Mutating an antibody Fv against a DUF4351 domain-containing protein

The antibody covered a mostly helical surface of a DUF4351 domain-containing protein from Pseudomonadota, where acidic and lysine side chains flank a tyrosine and a helix runs into a short loop. All structures and outcomes here were computed by a model, and none was measured in an assay.

Target sequence: MMSQFAQDIRKTALQEGRQEGRQEGRQEGEVKGEAKMLLRQLSRRFHPLPDEITERVYGADPNIIESWVDRVLDAKSLDEVFSE

Starting antibody: VH: EVQLQESGPSLVKPSQTLSLTCSVTGDVDDKEKWSWIRKFPGNKLEYMGYISSDGSTLYHPSLKSRISITRDTSKNQHYLQLSSVTTEDTATYYCANRRLTYWGEGTLVTVSA VL: DIVLTQSPATLSVTPGDSVSLSCRASQSVLLLLHWYQQKSHESPRLLIKYVDERLSGIPSRFSGSGSGTDFTLSINSVETEDFGMYFCQQSKQDPWTFGGGTKLEIK

Folding the sequences together gives this model.
């Protein structure tokens, strides 16, 4: 019926929804702060940033932003930051 | 200092094609994307579509059968054509870049018999 | 299409008042929400991009907040030059859409 790939995507989306629901109120500013911190680090390392990168970061779910934050210090290129 | 200016007829009859030109002056990135926006009576704004530097376009789905956006890079101009107009197409038309940081002055187009 | 609903439709205030304008999205636009001002007989002007980033030259009395579906433009101590229309716009999903606007007018 539903493939393993589709089941995995659904499971990840449900986990992200629950996390956002629990952190929605007071932690909204923390998510924006992480996005802005990531963009600041990207700008320092890969200036100038294409507008597409800014949109990609601001259009990403919080847990995805956190994974990119974990990579930004060690990445050698923009592509490495955003790789899976 | 990028400047955009719309030009074209201010009155169009129903069933005709609305045709507008946007002239761009100033130091503009040659990869910039150019868009058309319209504002209806009653202050409703609609992002009509854009054309990319390679000539590819993206149009609002409700306009897809009637709209054409084209460009002439040698003249720094891009164009809007909207076919089969009705009075509901009466609006102020703006040209802008894709991200709406530069706007033309706007031109009112009235569709009336 | 993502629908943006602005409220109130009209705000009547005296210069010096502080106000908040609401924009609500029919589905999450994350942080891809922008604010424009349009005064009479002028073109729209981008005030704030990505929820809270003021463009160069925009006075600090303008600020934005929110995320997801619920966004606010705040004007602290409205000045006479602030009267006009305010629109929100999302860039999360094509077609890009605008809210219906809030008219800020003198009481």
């Amino acid at each position: 019926m539903m493939s393993q790939f589709a089941q995995d995507i659904r499971k990840t989306a449900l986990q992200e929804g629950r996390q956002e629901g629990r952190q929605e109120g007071r932690q909204e500013g923390e998510v924006k702060g992480e996005a802005k911190m990531l963009l600041r680090q990207l700008s320092r390392r890969f200036h100038p940033l294409p507008d597409e990168i800014t949109e990609r970061v601001y259009g990403a779910d919080p847990n995805i932003i956190e994974s990119w934050v974990d990579r930004v210090l060690d990445a050698k290129s923009l592509d490495e930051v955003f790789s899976e | 200092e990028v400047q955009l200016q719309e030009s074209g007829p201010s009155l169009v009859k129903p069933s005709q094609t609305l045709s507008l030109t946007c002239s761009v002056t100033g130091d503009v990135d040659d990869k910039e994307k150019w868009s058309w926006i319209r504002k209806f009576p009653g202050n409703k704004l609609e992002y009509m579509g854009y054309i990319s530097s390679d000539g590819s376009t993206l149009y609002h789905p409700s306009l897809k059968s009637r709209i054409s956006i084209t460009r002439d890079t040698s003249k720094n101009q891009h164009y809007l054509q909207l076919s089969s107009v009705t009075t509901e197409d009466t609006a102020t038309y703006y040209c802008a870049n894709r991200r709406l940081t530069y706007w033309g002055e706007g031109t009112l187009v009235t569709v009336s018999a | 299409d993502i629908v943006l609903t602005q409220s109130p439709a009209t705000l009547s205030v005296t210069p010096g008042d502080s106000v908040s304008l609401s924009c609500r999205a029919s589905q999450s636009v994350l942080l891809l929400l922008h604010w424009y001002q349009q005064k009479s007989h002028e073109s729209p002007r981008l005030l704030i991009k990505y929820v809270d980033e003021r463009l160069s030259g925009i006075p600090s009395r303008f600020s934005g907040s929110g995320s997801g579906t619920d966004f606010t433009l705040s004007i602290n101590s409205v000045e006479t030059e602030d009267f006009g229309m305010y629109f929100c716009q999302q860039s999360k999903q094509d077609p890009w859409t605008f809210g219906g606007g809030t008219k800020l007018e003198i009481k």

Numbering is sequential along each chain. Antibody residues are marked VH or VL, and each candidate was compared with the parent sequence, the best design up to that point.

At the start, VL L30, L31, L32 and Y50 lay over the target's stretch from T54 to A60, with Y58 at the center. Around them, VH R99 formed a salt bridge with target E55 and VL D52 formed one with target K36, while VL E53 and S67 hydrogen-bonded to target Y58 and E28, respectively.

Candidate 1. VL L30Y, in CDR-L1, had a positive predicted effect. The leucine had rested against target G59 and A60, and the tyrosine kept both contacts while also reaching D61. The longer aromatic side chain probably covered more of this loop. The candidate became the parent sequence.

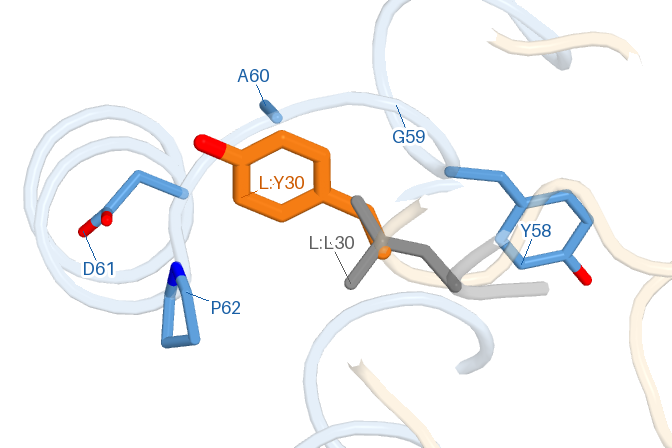
VL L30Y beside target G59, A60 and D61, with the old side chain in gray, the new one in orange and target residues in blue. Throughout, dashed lines are the polar contacts of just the one model drawn; the text goes by what most predictions agree on, which may be fewer bonds.

Candidate 2. VL L32F, also in CDR-L1, was strongly disfavored by the calculation. The leucine had fitted against target E55, Y58 and G59, but with phenylalanine the antibody could not be placed reliably. A rigid ring may be too bulky for this central spot. The parent sequence was kept.

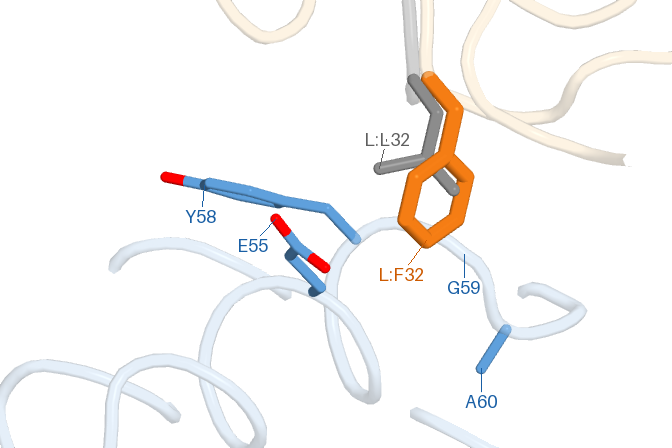
VL L32F, laid onto the parent's pose, near target E55, Y58 and G59.

Candidate 3. For VL L31V with VL L32I, the predicted effect was strongly negative. VL V31 still touched target Y58 but lost the leucine's contact with target K32 and its backbone hydrogen bond to Y58. VL I32 retained target E55 and Y58 but lost G59. New contacts, from VL E53 to target K36 and from VL S91 to target E55, did not compensate. The lost backbone bond may have mattered, though the mutations were not tested separately, and both were dropped.

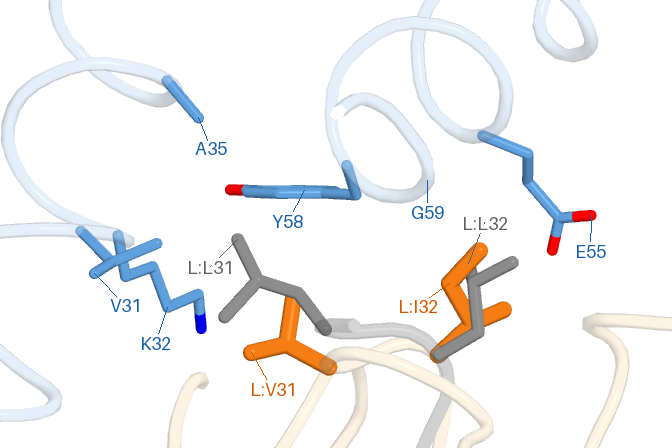
VL L31V and VL L32I near target K32, E55, Y58 and G59.

Candidate 4. The calculation favored VH K33E, in CDR-H1, combined with VL L32V. The smaller valine held target E55 and Y58 and gave up G59, which VL K92 now touched, while VL S91 gained a hydrogen bond to target E55. Valine may have let CDR-L3 settle closer. VH K33 had made no persistent contact, and its replacement sat near target E52, a pairing of negative charges that does not explain the gain. Neither mutation can be credited alone, and both entered the parent sequence.

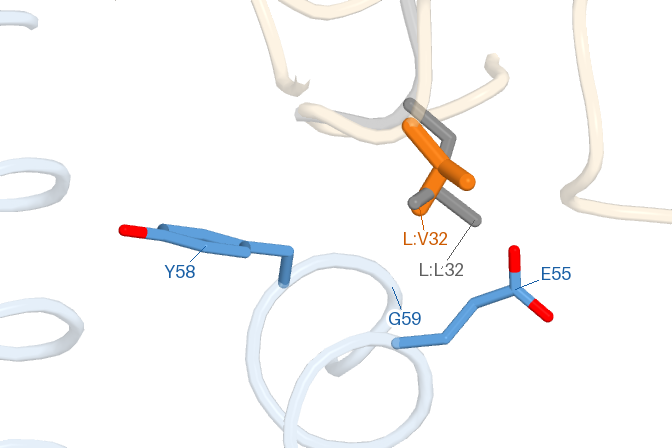
VL L32V beside target E55, Y58 and G59.

Candidate 5. VL V32Q together with VL Y50N, in CDR-L2, produced a large negative predicted effect. The valine and tyrosine had both lain against target E55 and Y58, with the tyrosine also covering T54. With two polar amides in their place, no dependable complex emerged, plausibly because too much nonpolar surface was gone. Neither was retained.

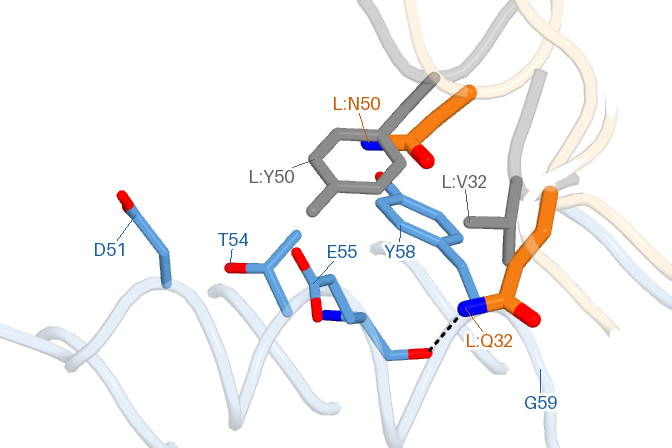
VL V32Q and VL Y50N near target T54, E55 and Y58.

Candidate 6. VH R99K, in CDR-H3, and VL D52E, in CDR-L2, were jointly disfavored. The lysine preserved the salt bridge to target E55 but lost the contact that arginine made with target D51 in the parent. The glutamate kept its salt bridge to target K36 and added a contact with K32. Conserving charge was not enough, which suggests that shape or reach mattered at one or both positions. The parent sequence stood.

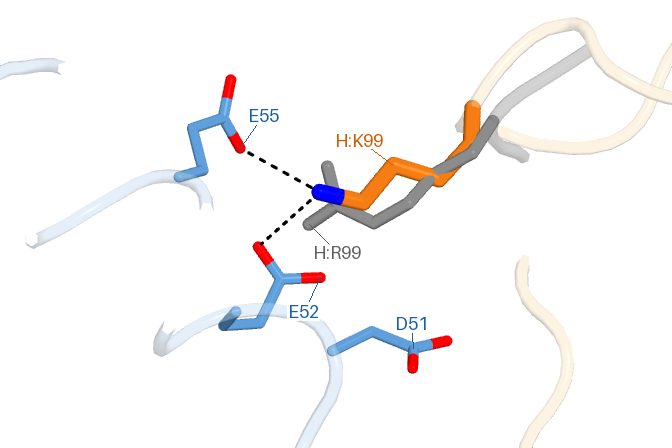
VH R99K near target D51, E52 and E55.

Candidate 7. With VH R99T and VL D52Q, the predicted effect was sharply negative. The neutral replacements removed the charges that had paired with target E55 and K36, and the model found no convincing arrangement of the complex. Losing salt bridges on both sides of target Y58 was the likely cause. Both mutations were discarded.

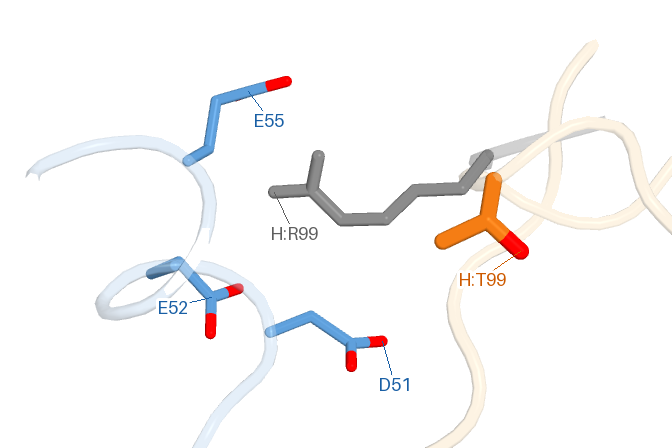
VH R99T, laid onto the parent's pose, near target D51, E52 and E55.

Candidate 8. VL Y30W plus VL L31T was heavily disfavored. The original pair had spanned target K32 and Y58 through D61, whereas the mutant's position was uncertain. Tryptophan may have been too large for the loop, or the short, polar threonine may have failed to replace leucine against target Y58. The parent sequence was unchanged.

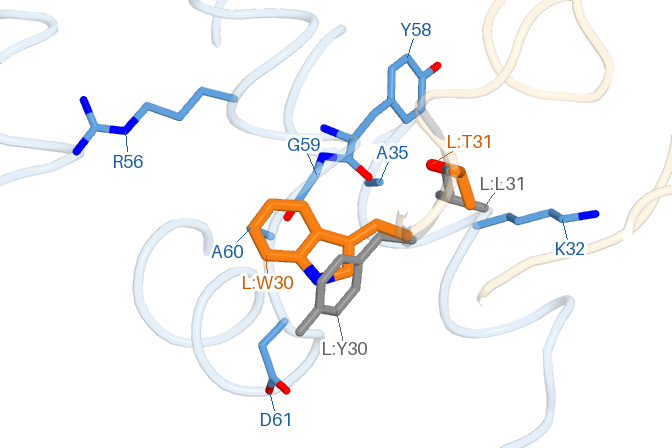
VL Y30W and VL L31T, laid onto the parent's pose, near target K32, Y58, G59, A60 and D61.

Candidate 9. On its own, VL Y30D had a strongly negative predicted effect. The tyrosine had covered target G59, A60 and D61, and without it no reliable placement was found. Aspartate offers little nonpolar surface and would bring a negative charge toward target D61, either of which could account for the result. Tyrosine stayed.

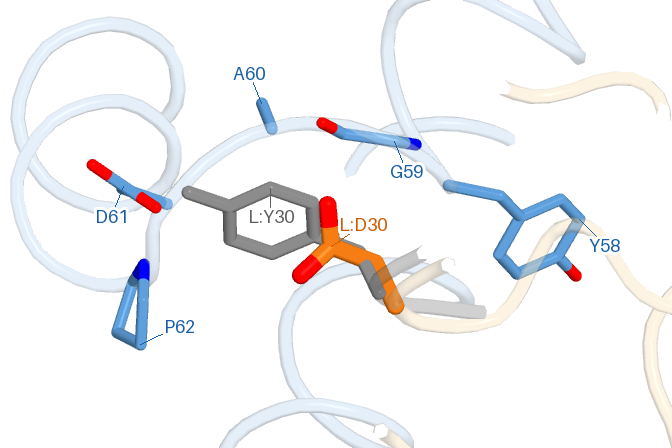
VL Y30D near target G59, A60 and D61.

Candidate 10. The CDR-H3 pair VH R98K and VH R99Y was strongly disfavored by the calculation. In the parent, VH R98 formed a salt bridge with target E52, which lysine did not maintain. VH Y99 still touched target D51 but had no charge to pair with E55. The loop thus lost two links to an acidic patch, probably explaining the decline, and both arginines were kept.

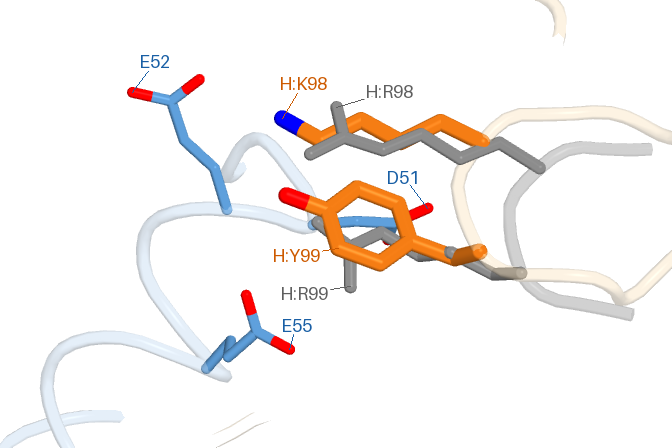
VH R98K and VH R99Y near target D51, E52 and E55.

Candidate 11. For VH R99Q alone, the predicted effect was negative and large. Glutamine held neither the contact with target D51 nor the salt bridge with E55, and a new salt bridge between VL E53 and target K32 did not make up for them. This single mutation showed that the arginine mattered in its own right, presumably through both charge and reach. It remained in the parent sequence.

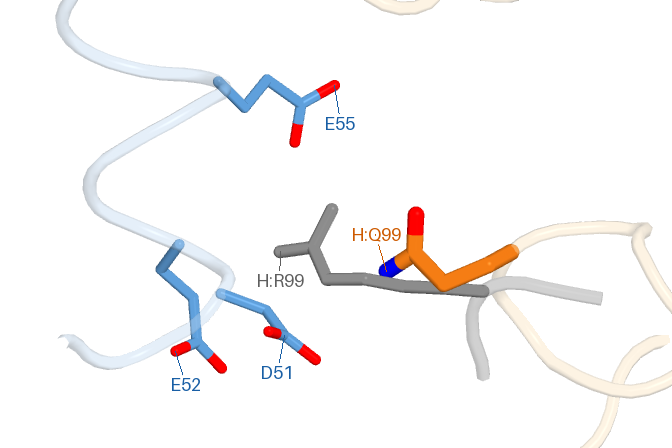
VH R99Q near target D51, E52 and E55.

Candidate 12. Combining VL Y30E with VL L31N was strongly disfavored. The tyrosine and leucine had covered the target's loop and Y58, and their polar replacements left the complex poorly defined. As in candidate 9, an acid near target D61 may have been repelled, although the loss of leucine could also have contributed. Neither mutation was carried forward.

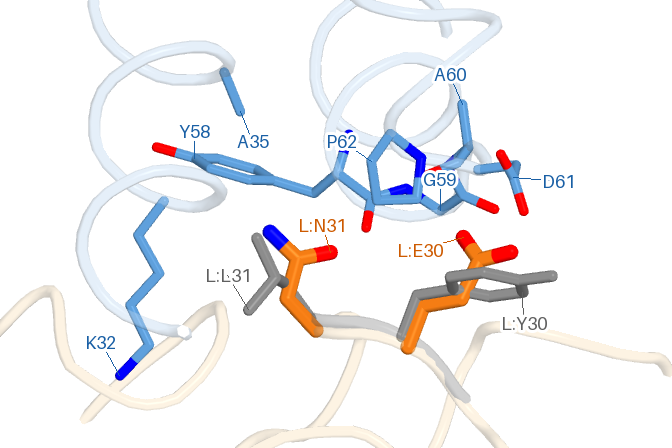
VL Y30E and VL L31N, laid onto the parent's pose, near target K32, Y58, G59, A60 and D61.

Candidate 13. VH L58E, in CDR-H2, with VL W96Y, in CDR-L3, had a positive predicted effect. VH position 58 made no lasting contact before or after, and VL position 96 only grazed target E55 with either ring. Elsewhere, VL E53 gained a salt bridge to target K36. The mutated residues' own contacts do not explain the improvement, which may have been indirect. The pair joined the parent sequence.

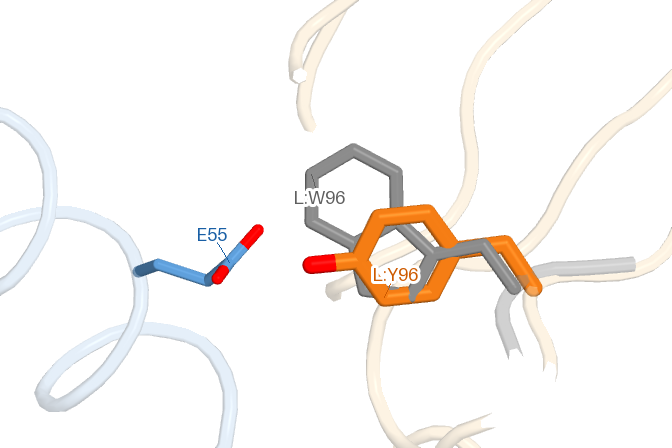
VL W96Y beside target E55.

Candidate 14. The calculation strongly disfavored VL S91Y, in CDR-L3. Serine had hydrogen-bonded to target E55, whereas tyrosine made no consistent contact. VL V32 also lost target E55, VL E53 lost its salt bridge to target K36, and VL Y50 gained a hydrogen bond involving backbone with target K32. These scattered changes suggest that the bulky ring shifted the whole interface. Serine was retained.

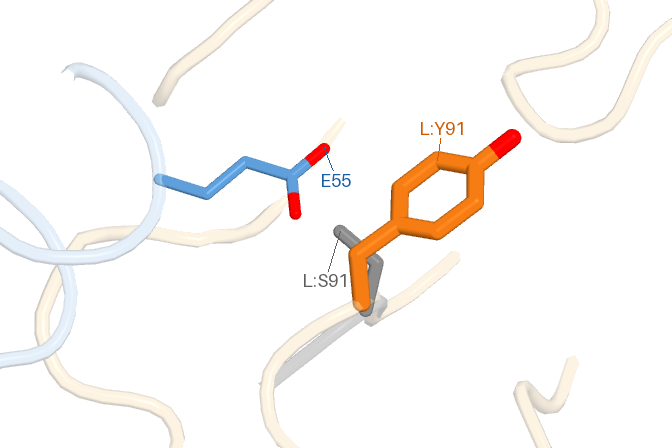
VL S91Y near target E55.

Candidate 15. For VH E33Y with VH D54S, in CDR-H2, the predicted effect was negative. Tyrosine removed the like-charge pairing with target E52 but formed no stable contact, and VH position 54 had none before or after. The salt bridge from VL E53 to target K36 disappeared, for reasons the contacts leave unclear. The parent sequence was kept.

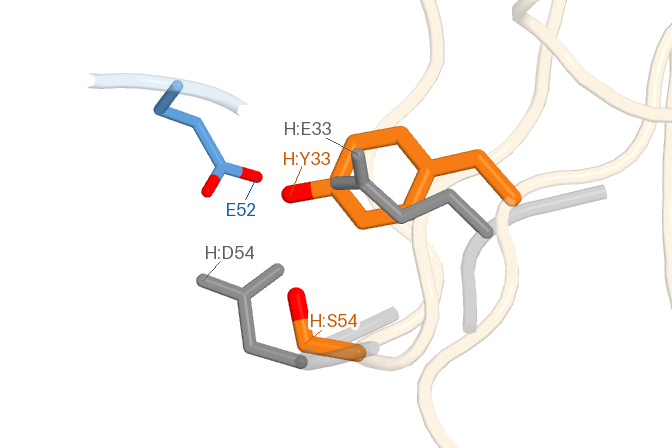
VH E33Y and VH D54S, with target E52.

The best design overall was candidate 13, carrying VH K33E and L58E and VL L30Y, L32V and W96Y. The calculation favored it over the start by a wide margin, although its predicted interface was only moderately confident.

Final antibody: VH: EVQLQESGPSLVKPSQTLSLTCSVTGDVDDKEEWSWIRKFPGNKLEYMGYISSDGSTEYHPSLKSRISITRDTSKNQHYLQLSSVTTEDTATYYCANRRLTYWGEGTLVTVSA VL: DIVLTQSPATLSVTPGDSVSLSCRASQSVYLVLHWYQQKSHESPRLLIKYVDERLSGIPSRFSGSGSGTDFTLSINSVETEDFGMYFCQQSKQDPYTFGGGTKLEIK

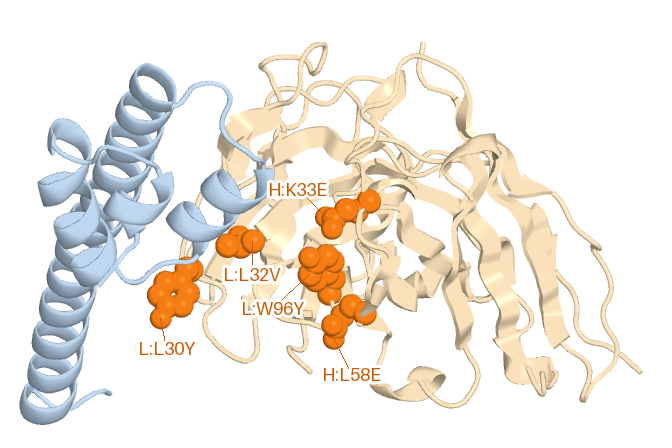
The final complex, with the target in pale blue, the antibody in pale orange and side chains that differ from the start as orange spheres.

Against this target, the predictions favored a close-fitting, largely nonpolar cover over E55, Y58 and the adjoining loop. That meant tyrosine at VL 30, leucine at VL 31 with its backbone bond to target Y58, a compact aliphatic residue such as valine at VL 32, and tyrosine at VL 50, though VL 31 and 50 were only changed alongside other mutations. Around this core they favored complementary partners: arginine at VH 99 and a small hydrogen-bonding serine at VL 91 for target E55, and acidic VL D52 and E53 for the target's K32 and K36 patch. They disfavored bulky rings at VL 32 or 91, acids at VL 30, polar replacements across the core, and loss of the arginine at VH 99.